# Mutational analysis of a minibinder against alkyl hydroperoxide reductase

The target is a bacterial alkyl hydroperoxide reductase.

Target sequence: MADPLKPYRRWFMAAAIYNLLWGAAATLFPLWFYRIGGLDQRLPTPLFQSIGMMVGVYAYGYYLLAKDPIRYCGMVWVGLAGKLFGPIGFLFSAWQGTLPWSFGWINLTNDVIWLPAFIAFAWKYARHPLNGHVK

Starting binder sequence: NEVIRQFLEGLKVVRIIFERYRRENPGSDDRDDEEFLAILLIILAHYLVFMAYLEMVEELRRRQ

Co-folded model of the target and the binder:
Amino acid sequence: MADPLKPYRRWFMAAAIYNLLWGAAATLFPLWFYRIGGLDQRLPTPLFQSIGMMVGVYAYGYYLLAKDPIRYCGMVWVGLAGKLFGPIGFLFSAWQGTLPWSFGWINLTNDVIWLPAFIAFAWKYARHPLNGHVK
Amino acid sequence: NEVIRQFLEGLKVVRIIFERYRRENPGSDDRDDEEFLAILLIILAHYLVFMAYLEMVEELRRRQ
Repeated sequence: MADPLKPYRRWFMAAAIYNLLWGAAATLFPLWFYRIGGLDQRLPTPLFQSIGMMVGVYAYGYYLLAKDPIRYCGMVWVGLAGKLFGPIGFLFSAWQGTLPWSFGWINLTNDVIWLPAFIAFAWKYARHPLNGHVK
Repeated sequence: NEVIRQFLEGLKVVRIIFERYRRENPGSDDRDDEEFLAILLIILAHYLVFMAYLEMVEELRRRQ
């Protein structure tokens, strides 16, 4: 049995779960990340916690995508924007010396590994809005 | 904890906006409502990150 949406629903649910757990950990336990993630004290804790909250909030959007990918397909574009601009912002900051390059592992796991599934879904299902009812 | 407090205060604003939306759109589909809520939350989260970024920039300027 071939359900063409089933792989995407699994990817979206996995992304939702990951974002919720990572976001909660970053928001509630930011100092833990300093020990294992190579974050130094020059990155302000409030900024890192805010990023954690943002990652966690995106989990809700990805959950909706997992529940009904076609109905909520517009949310994939919101998620793509977040996952594309995160690594771009990191590269800019790391190149200028504001963030350590070790922060890149966080971007890899939070954003880059999810991009193929999000891009493929968006290309196949989300670029053709239904009869003028575009979100 | 200031960030957490700001997020909780922002959630109160989101709740007010969402409840007003529901009062003004009583026939709306629950799925449309959930999507609107997701967008409101994402807007709040981006606002908080931006404000924290601006505070970082101001703090760096004060140290020069």

All structures and binding outcomes described here come from computation rather than measurement.

(1) The first design introduces V3P and L60Q into the starting binder, the initial baseline. V3, in the first helix, touches target P46, Q49 and M53, while L60, in the second, has no stable partner. The mutations leave the predicted hold on the target tighter. P3 keeps target P46 and Q49, binder I4 shifts from target M53 to T27, and binder Y53 gains target L47. Q60 makes no stable contact, so the proline may be reseating the binder, although neither mutation is isolated. Both enter the baseline.

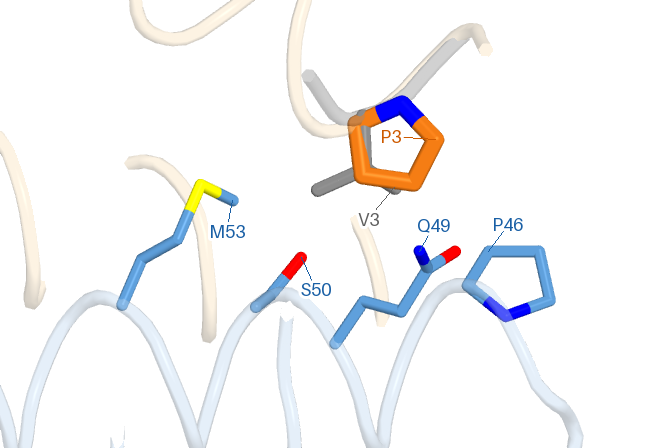
V3P beside target P46, Q49 and M53, with the old side chain gray, the new one orange and target residues blue. Each close-up shows one of several predicted models, with close polar atoms joined by dashes; only those that persist from model to model count as bonds in the text.

(2) This design combines P3K, F7H, E34A and E35Q. P3 touches target P46 and Q49, and F7 covers target M53 and V57. E34 meets target L64, K67 and Y72, and E35 meets target R71, Y72 and M75. Predicted binding goes down, and the baseline stands. The salt bridges to target K67 and R71 disappear, as do the hydrogen bond to Y72 and the contact from binder position 7 to target V57. Lost polar anchoring and thinner packing could both contribute.

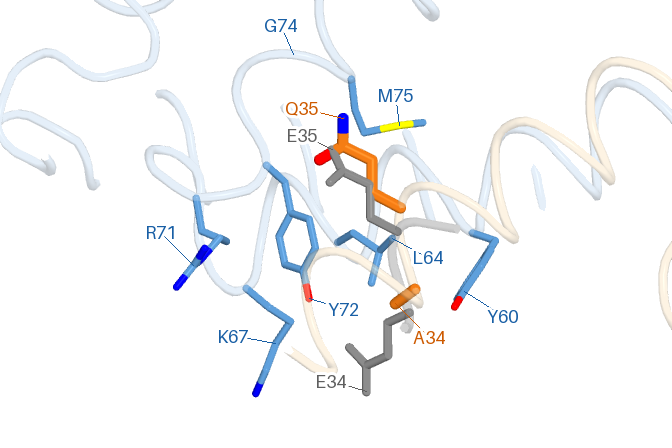
E35Q and E34A with target L64, K67, R71, Y72 and M75.

(3) E35A removes the glutamate that pairs with target R71 and lies against Y72 and M75, while L48S replaces a leucine that grazes target S50. The model suggests that recognition is essentially unaffected, and neither mutation is kept. A35 still touches target Y72, and S48 remains peripheral. The salt bridge from position 35 therefore appears dispensable, making its loss an unlikely sole cause of the previous result.

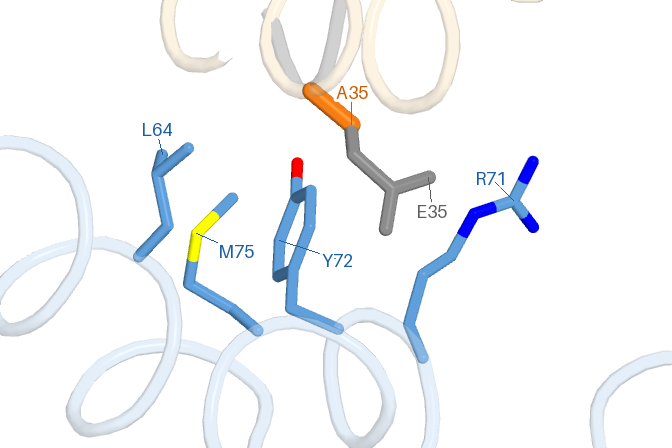
E35A with target R71, Y72 and M75.

(4) P3N, I4L, R31Q and E35P are applied together. P3 and I4 touch target P46, Q49 and T27, while R31 and E35 form salt bridges with target D68 and R71, respectively. The computed result is a probable loss in affinity, so the baseline is retained. N3 and Q31 make new hydrogen bonds and L4 moves to target M53, but both bridges vanish, along with the hydrogen bond from binder E34 to target Y72. A proline within the second helix plausibly distorts this region.

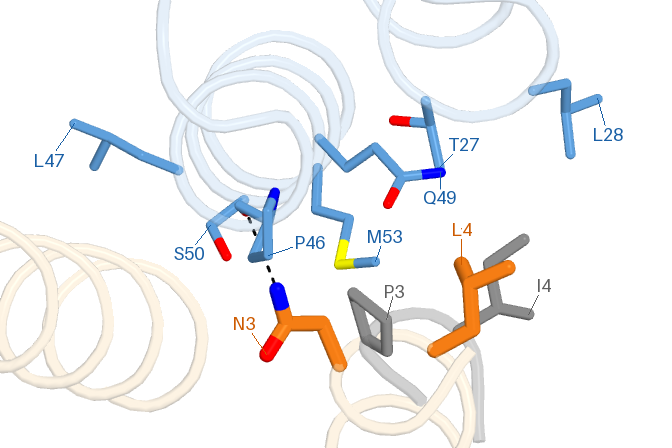
P3N and I4L with target T27, P46, Q49 and M53.

(5) The next mutations are D32E, E34D, L48V and V57L. D32 pairs with target R71, E34 engages target L64, K67 and Y72, and binder L48 and V57 contribute little contact. The modelled hold becomes tighter, and all four join the baseline. D34 gives up target K67 but lies against Y72 while keeping its hydrogen bond. L57 reaches target T98, and binder Y53 gains hydrogen bonds to target S93 and T98. Since binder positions 31 and 32 also lose salt bridges, improved fit may matter more here than charge pairing.

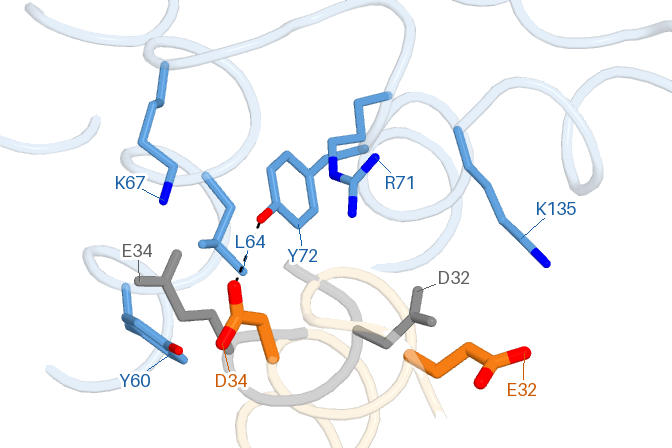
E34D and D32E with target L64, K67, R71, Y72 and K135.

(6) N1G alone replaces the binder's first residue, which hydrogen-bonds to target Q49. Predicted binding goes up, and the baseline now includes G1. The glycine only brushes target Q49 and no contact is gained, so the contacts do not explain the improvement.

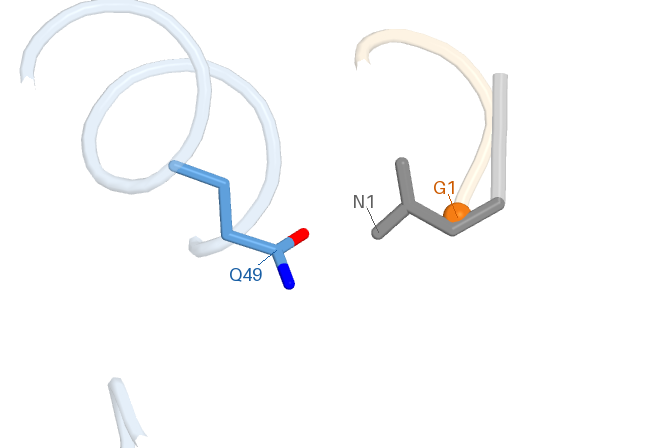
N1G beside target Q49.

(7) I16E alters a residue with no stable target contact, and R31A shortens one resting against target R71 and Y72. The model indicates little effect on recognition, and the baseline is unchanged. A31 touches the same two residues, which suggests that this contact needs neither a long side chain nor a positive charge.

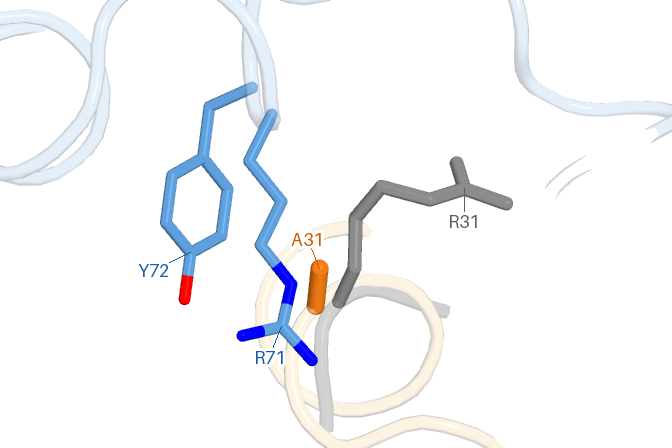
R31A with target R71 and Y72.

(8) L41A is paired with Y53K. L41 skims target V57 and Y60, whereas Y53 lies against target L47 and hydrogen-bonds to S93 and T98. The prediction is probably no real difference in affinity, and neither mutation is adopted. K53 retains only the hydrogen bond to target S93, and A41 stays marginal. The aromatic ring thus seems replaceable, at least by a long side chain able to donate that bond.

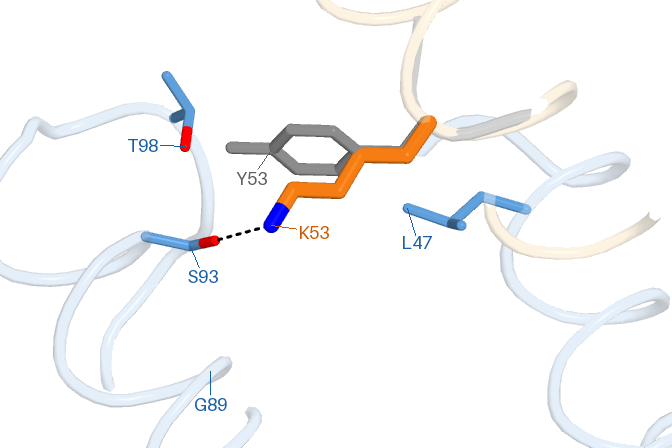
Y53K with target L47, S93 and T98.

(9) F7I and I42L exchange hydrophobic residues, F7 lying on target M53 and V57, and I42 on target V57 and Y58. They leave the predicted hold about as it was, and the baseline stays. L42 preserves both partners, while I7 keeps only target M53. This largely nonpolar surface appears to accept some variation in side-chain shape.

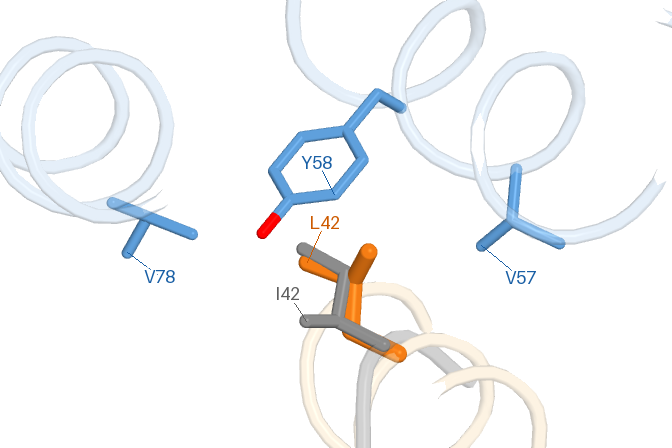
I42L with target V57, Y58 and V78.

(10) This design carries F7Y, D30E, R31Y and E35R. F7 covers target M53 and V57, D30 and R31 sit by target R71 and Y72, and E35 touches target Y72 and M75. Computed binding goes down, and the set is discarded. Contacts nevertheless accumulate: E30 pairs with target K67, Y31 reaches target D68, and R35 bonds to the backbone of target R71, although binder I4 loses target T27. Possible costs are a hydroxyl on a nonpolar patch and a positive charge near target R71.

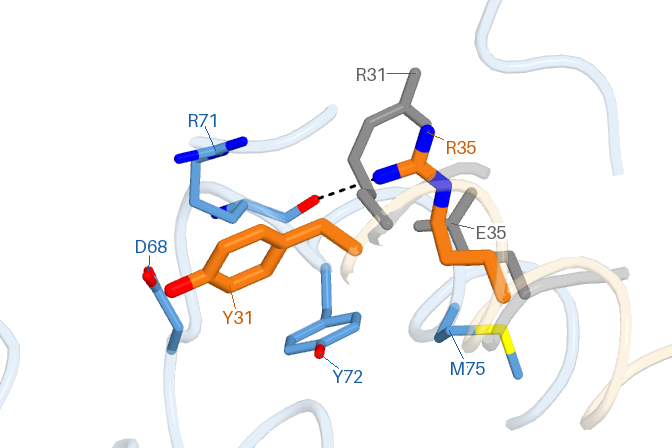
R31Y and E35R with target D68, R71, Y72 and M75.

(11) D29W, A45I, V49Q and Y53H are introduced together. D29, in the binder's loop, forms a salt bridge with target R71. A45 sits against target M54 and V57, V49 against target S50, I51 and M54, and Y53 bonds to target S93 and T98. The model suggests greatly hindered recognition, and the baseline is kept. The bridge and both hydrogen bonds are lost, binder Q49 lacks the contact with target I51, and I45 extends to target M53. Added bulk and polarity at the hydrophobic center are plausible causes, as is the loop's lost anchor.

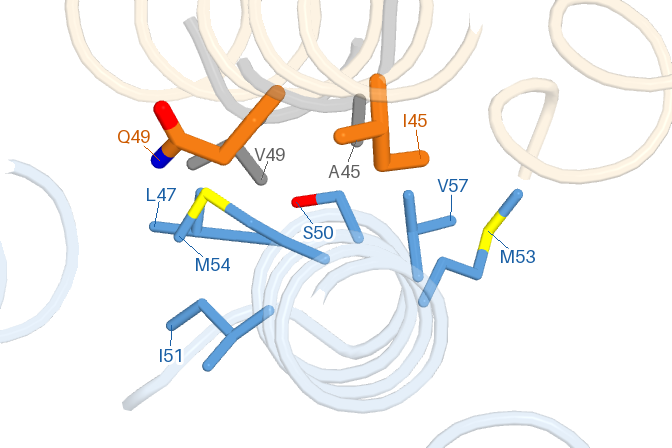
V49Q and A45I with target S50, I51, M53, M54 and V57.

(12) D34I and Q60F replace two hydrogen-bonding residues: D34 bonds to target Y72, and Q60, in the present baseline, to the backbone of target T98. The calculation points to a probable loss in affinity, and neither is carried forward. I34 turns to target Y60 while keeping L64, F60 finds no stable partner, and binder D29 loses target R71. Nonpolar side chains cannot reproduce the original bonds, and new salt bridges from binder R31 and E35 apparently fail to compensate.

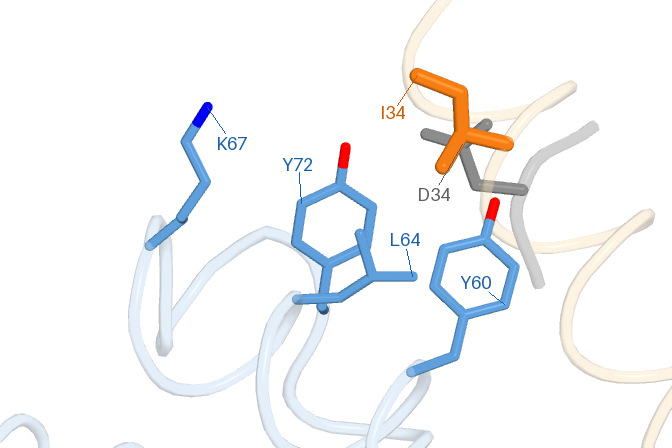
D34I with target Y60, L64 and Y72.

(13) The mutations here are F7L, R31T, L41Q and L57F. F7 touches target M53 and V57, R31 target R71 and Y72, and L57 target T98, while L41 lies loosely by target V57 and Y60. They leave the predicted hold far looser, and the baseline remains. T31 adds a hydrogen bond to target R71, but binder D29 loses its bridge there. L7 keeps only target M53, and F57 scarcely reaches target T98. Since positions 7 and 31 tolerate smaller residues in designs 9 and 7, the polar Q41 or bulky F57 may be responsible, though neither is isolated.

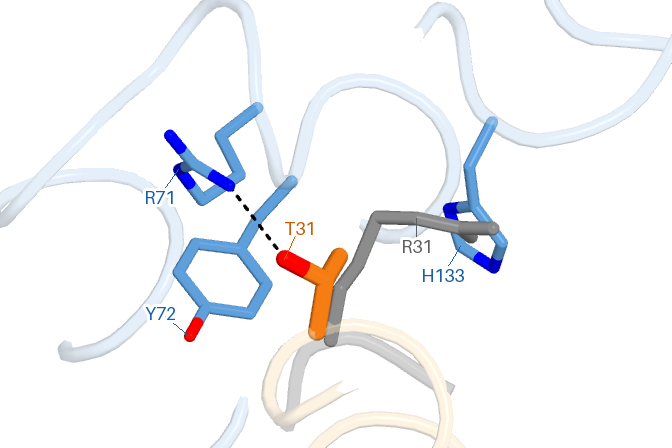
R31T with target R71, Y72 and H133.

(14) P3I, D29W, A38I and V49K are combined. P3 touches target P46 and S50, D29 pairs with target R71, A38 faces target Y60, and V49 meets target S50, I51 and M54. Modelled binding falls sharply, and nothing is retained. W29 cannot form the bridge, K49 loses target S50, I38 adds target M75, and binder H46 loses its hydrogen bond to target Y58. A charge beside target I51 and M54 is probably costly, but D29W accompanies both substitutions of V49, so their effects cannot be separated.

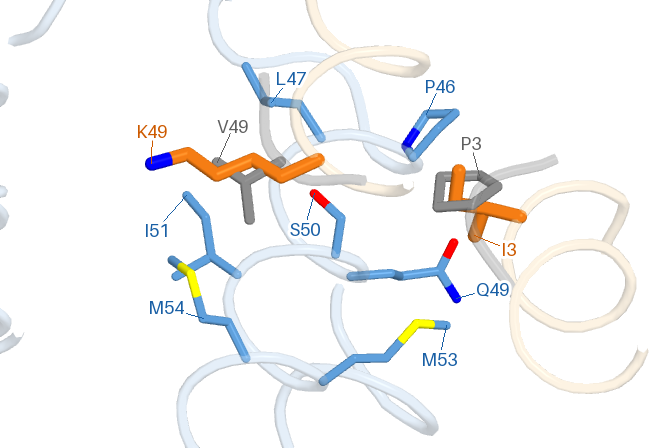
V49K and P3I with target P46, Q49, S50, I51 and M54.

(15) This design contains I4P, F7Y, D34E and A45S. I4 touches target T27 and M53, F7 target M53 and V57, D34 target L64 and Y72, and A45 target M54 and V57. The prediction reads as a large loss in affinity, leaving the baseline in place. P4 and Y7 keep only target M53, while E34 preserves the hydrogen bond to target Y72 and regains K67. S45 keeps its neighbors. Reduced first-helix packing and hydroxyl groups in nonpolar surroundings may outweigh the added salt bridges.

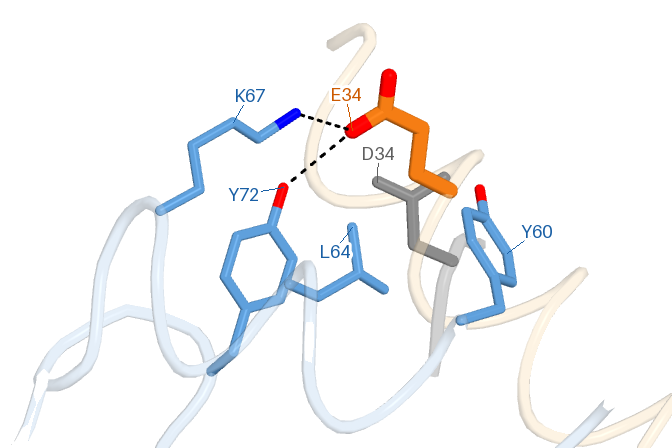
D34E with target L64, K67 and Y72.

(16) L37A alone trims a leucine resting on target Y60. The model suggests essentially no effect on recognition, and the mutation is not adopted. A37 has no stable target contact, so the leucine's contribution appears small.

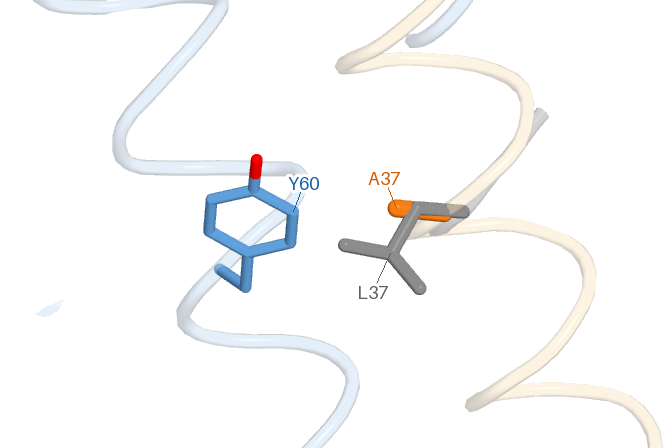
L37A beside target Y60.

The best binder overall is design 6, which carries N1G, V3P, D32E, E34D, L48V, V57L and L60Q and is predicted to bind far better than the starting sequence.

Final binder sequence: GEPIRQFLEGLKVVRIIFERYRRENPGSDDREDDEFLAILLIILAHYVVFMAYLEMLEEQRRRQ

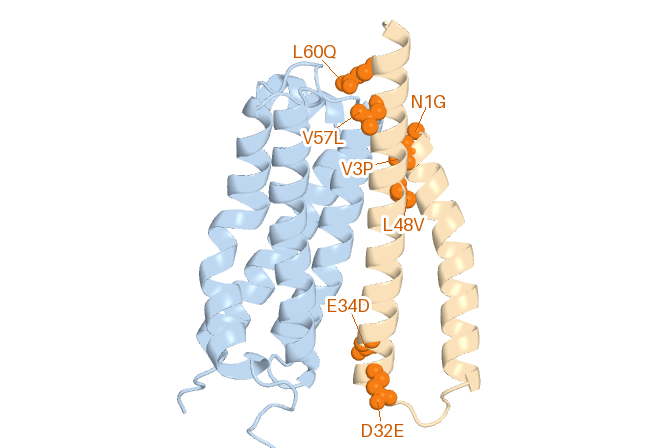
The final complex, with the target pale blue, the binder pale orange and side chains that differ from the start as orange spheres.

The predictions favor a closely fitting, mostly nonpolar face against target I51, M54, V57, Y58 and Y60. The binder supplies small residues at A38 and A45, valine at 49, isoleucine or leucine at 42, and H46, never varied, which hydrogen-bonds to target Y58. Near the binder's N terminus, they favor G1 and P3, with I4 and phenylalanine or isoleucine at 7 covering target M53.

Polar contacts flank this center. At one end, the favored binder has aspartate at 29 for target R71 and at 34 for target Y72. At the other, it has a hydrogen-bond donor at 53 for target S93, with M56, L57 and Q60 gathered around target T98. Binder positions 31, 35, 37 and 41 accept alanine in the backgrounds tested.

The predictions disfavor bulk at binder positions 38 and 45, polar or charged groups at 7, 41, 45 and 49, proline at 4 or 35, and nonpolar replacements at 29, 34 and 60. These cautions are inferred from designs with several mutations each. Extra salt bridges are no reliable route to better predicted binding, which seems to depend more on the fit of the central face.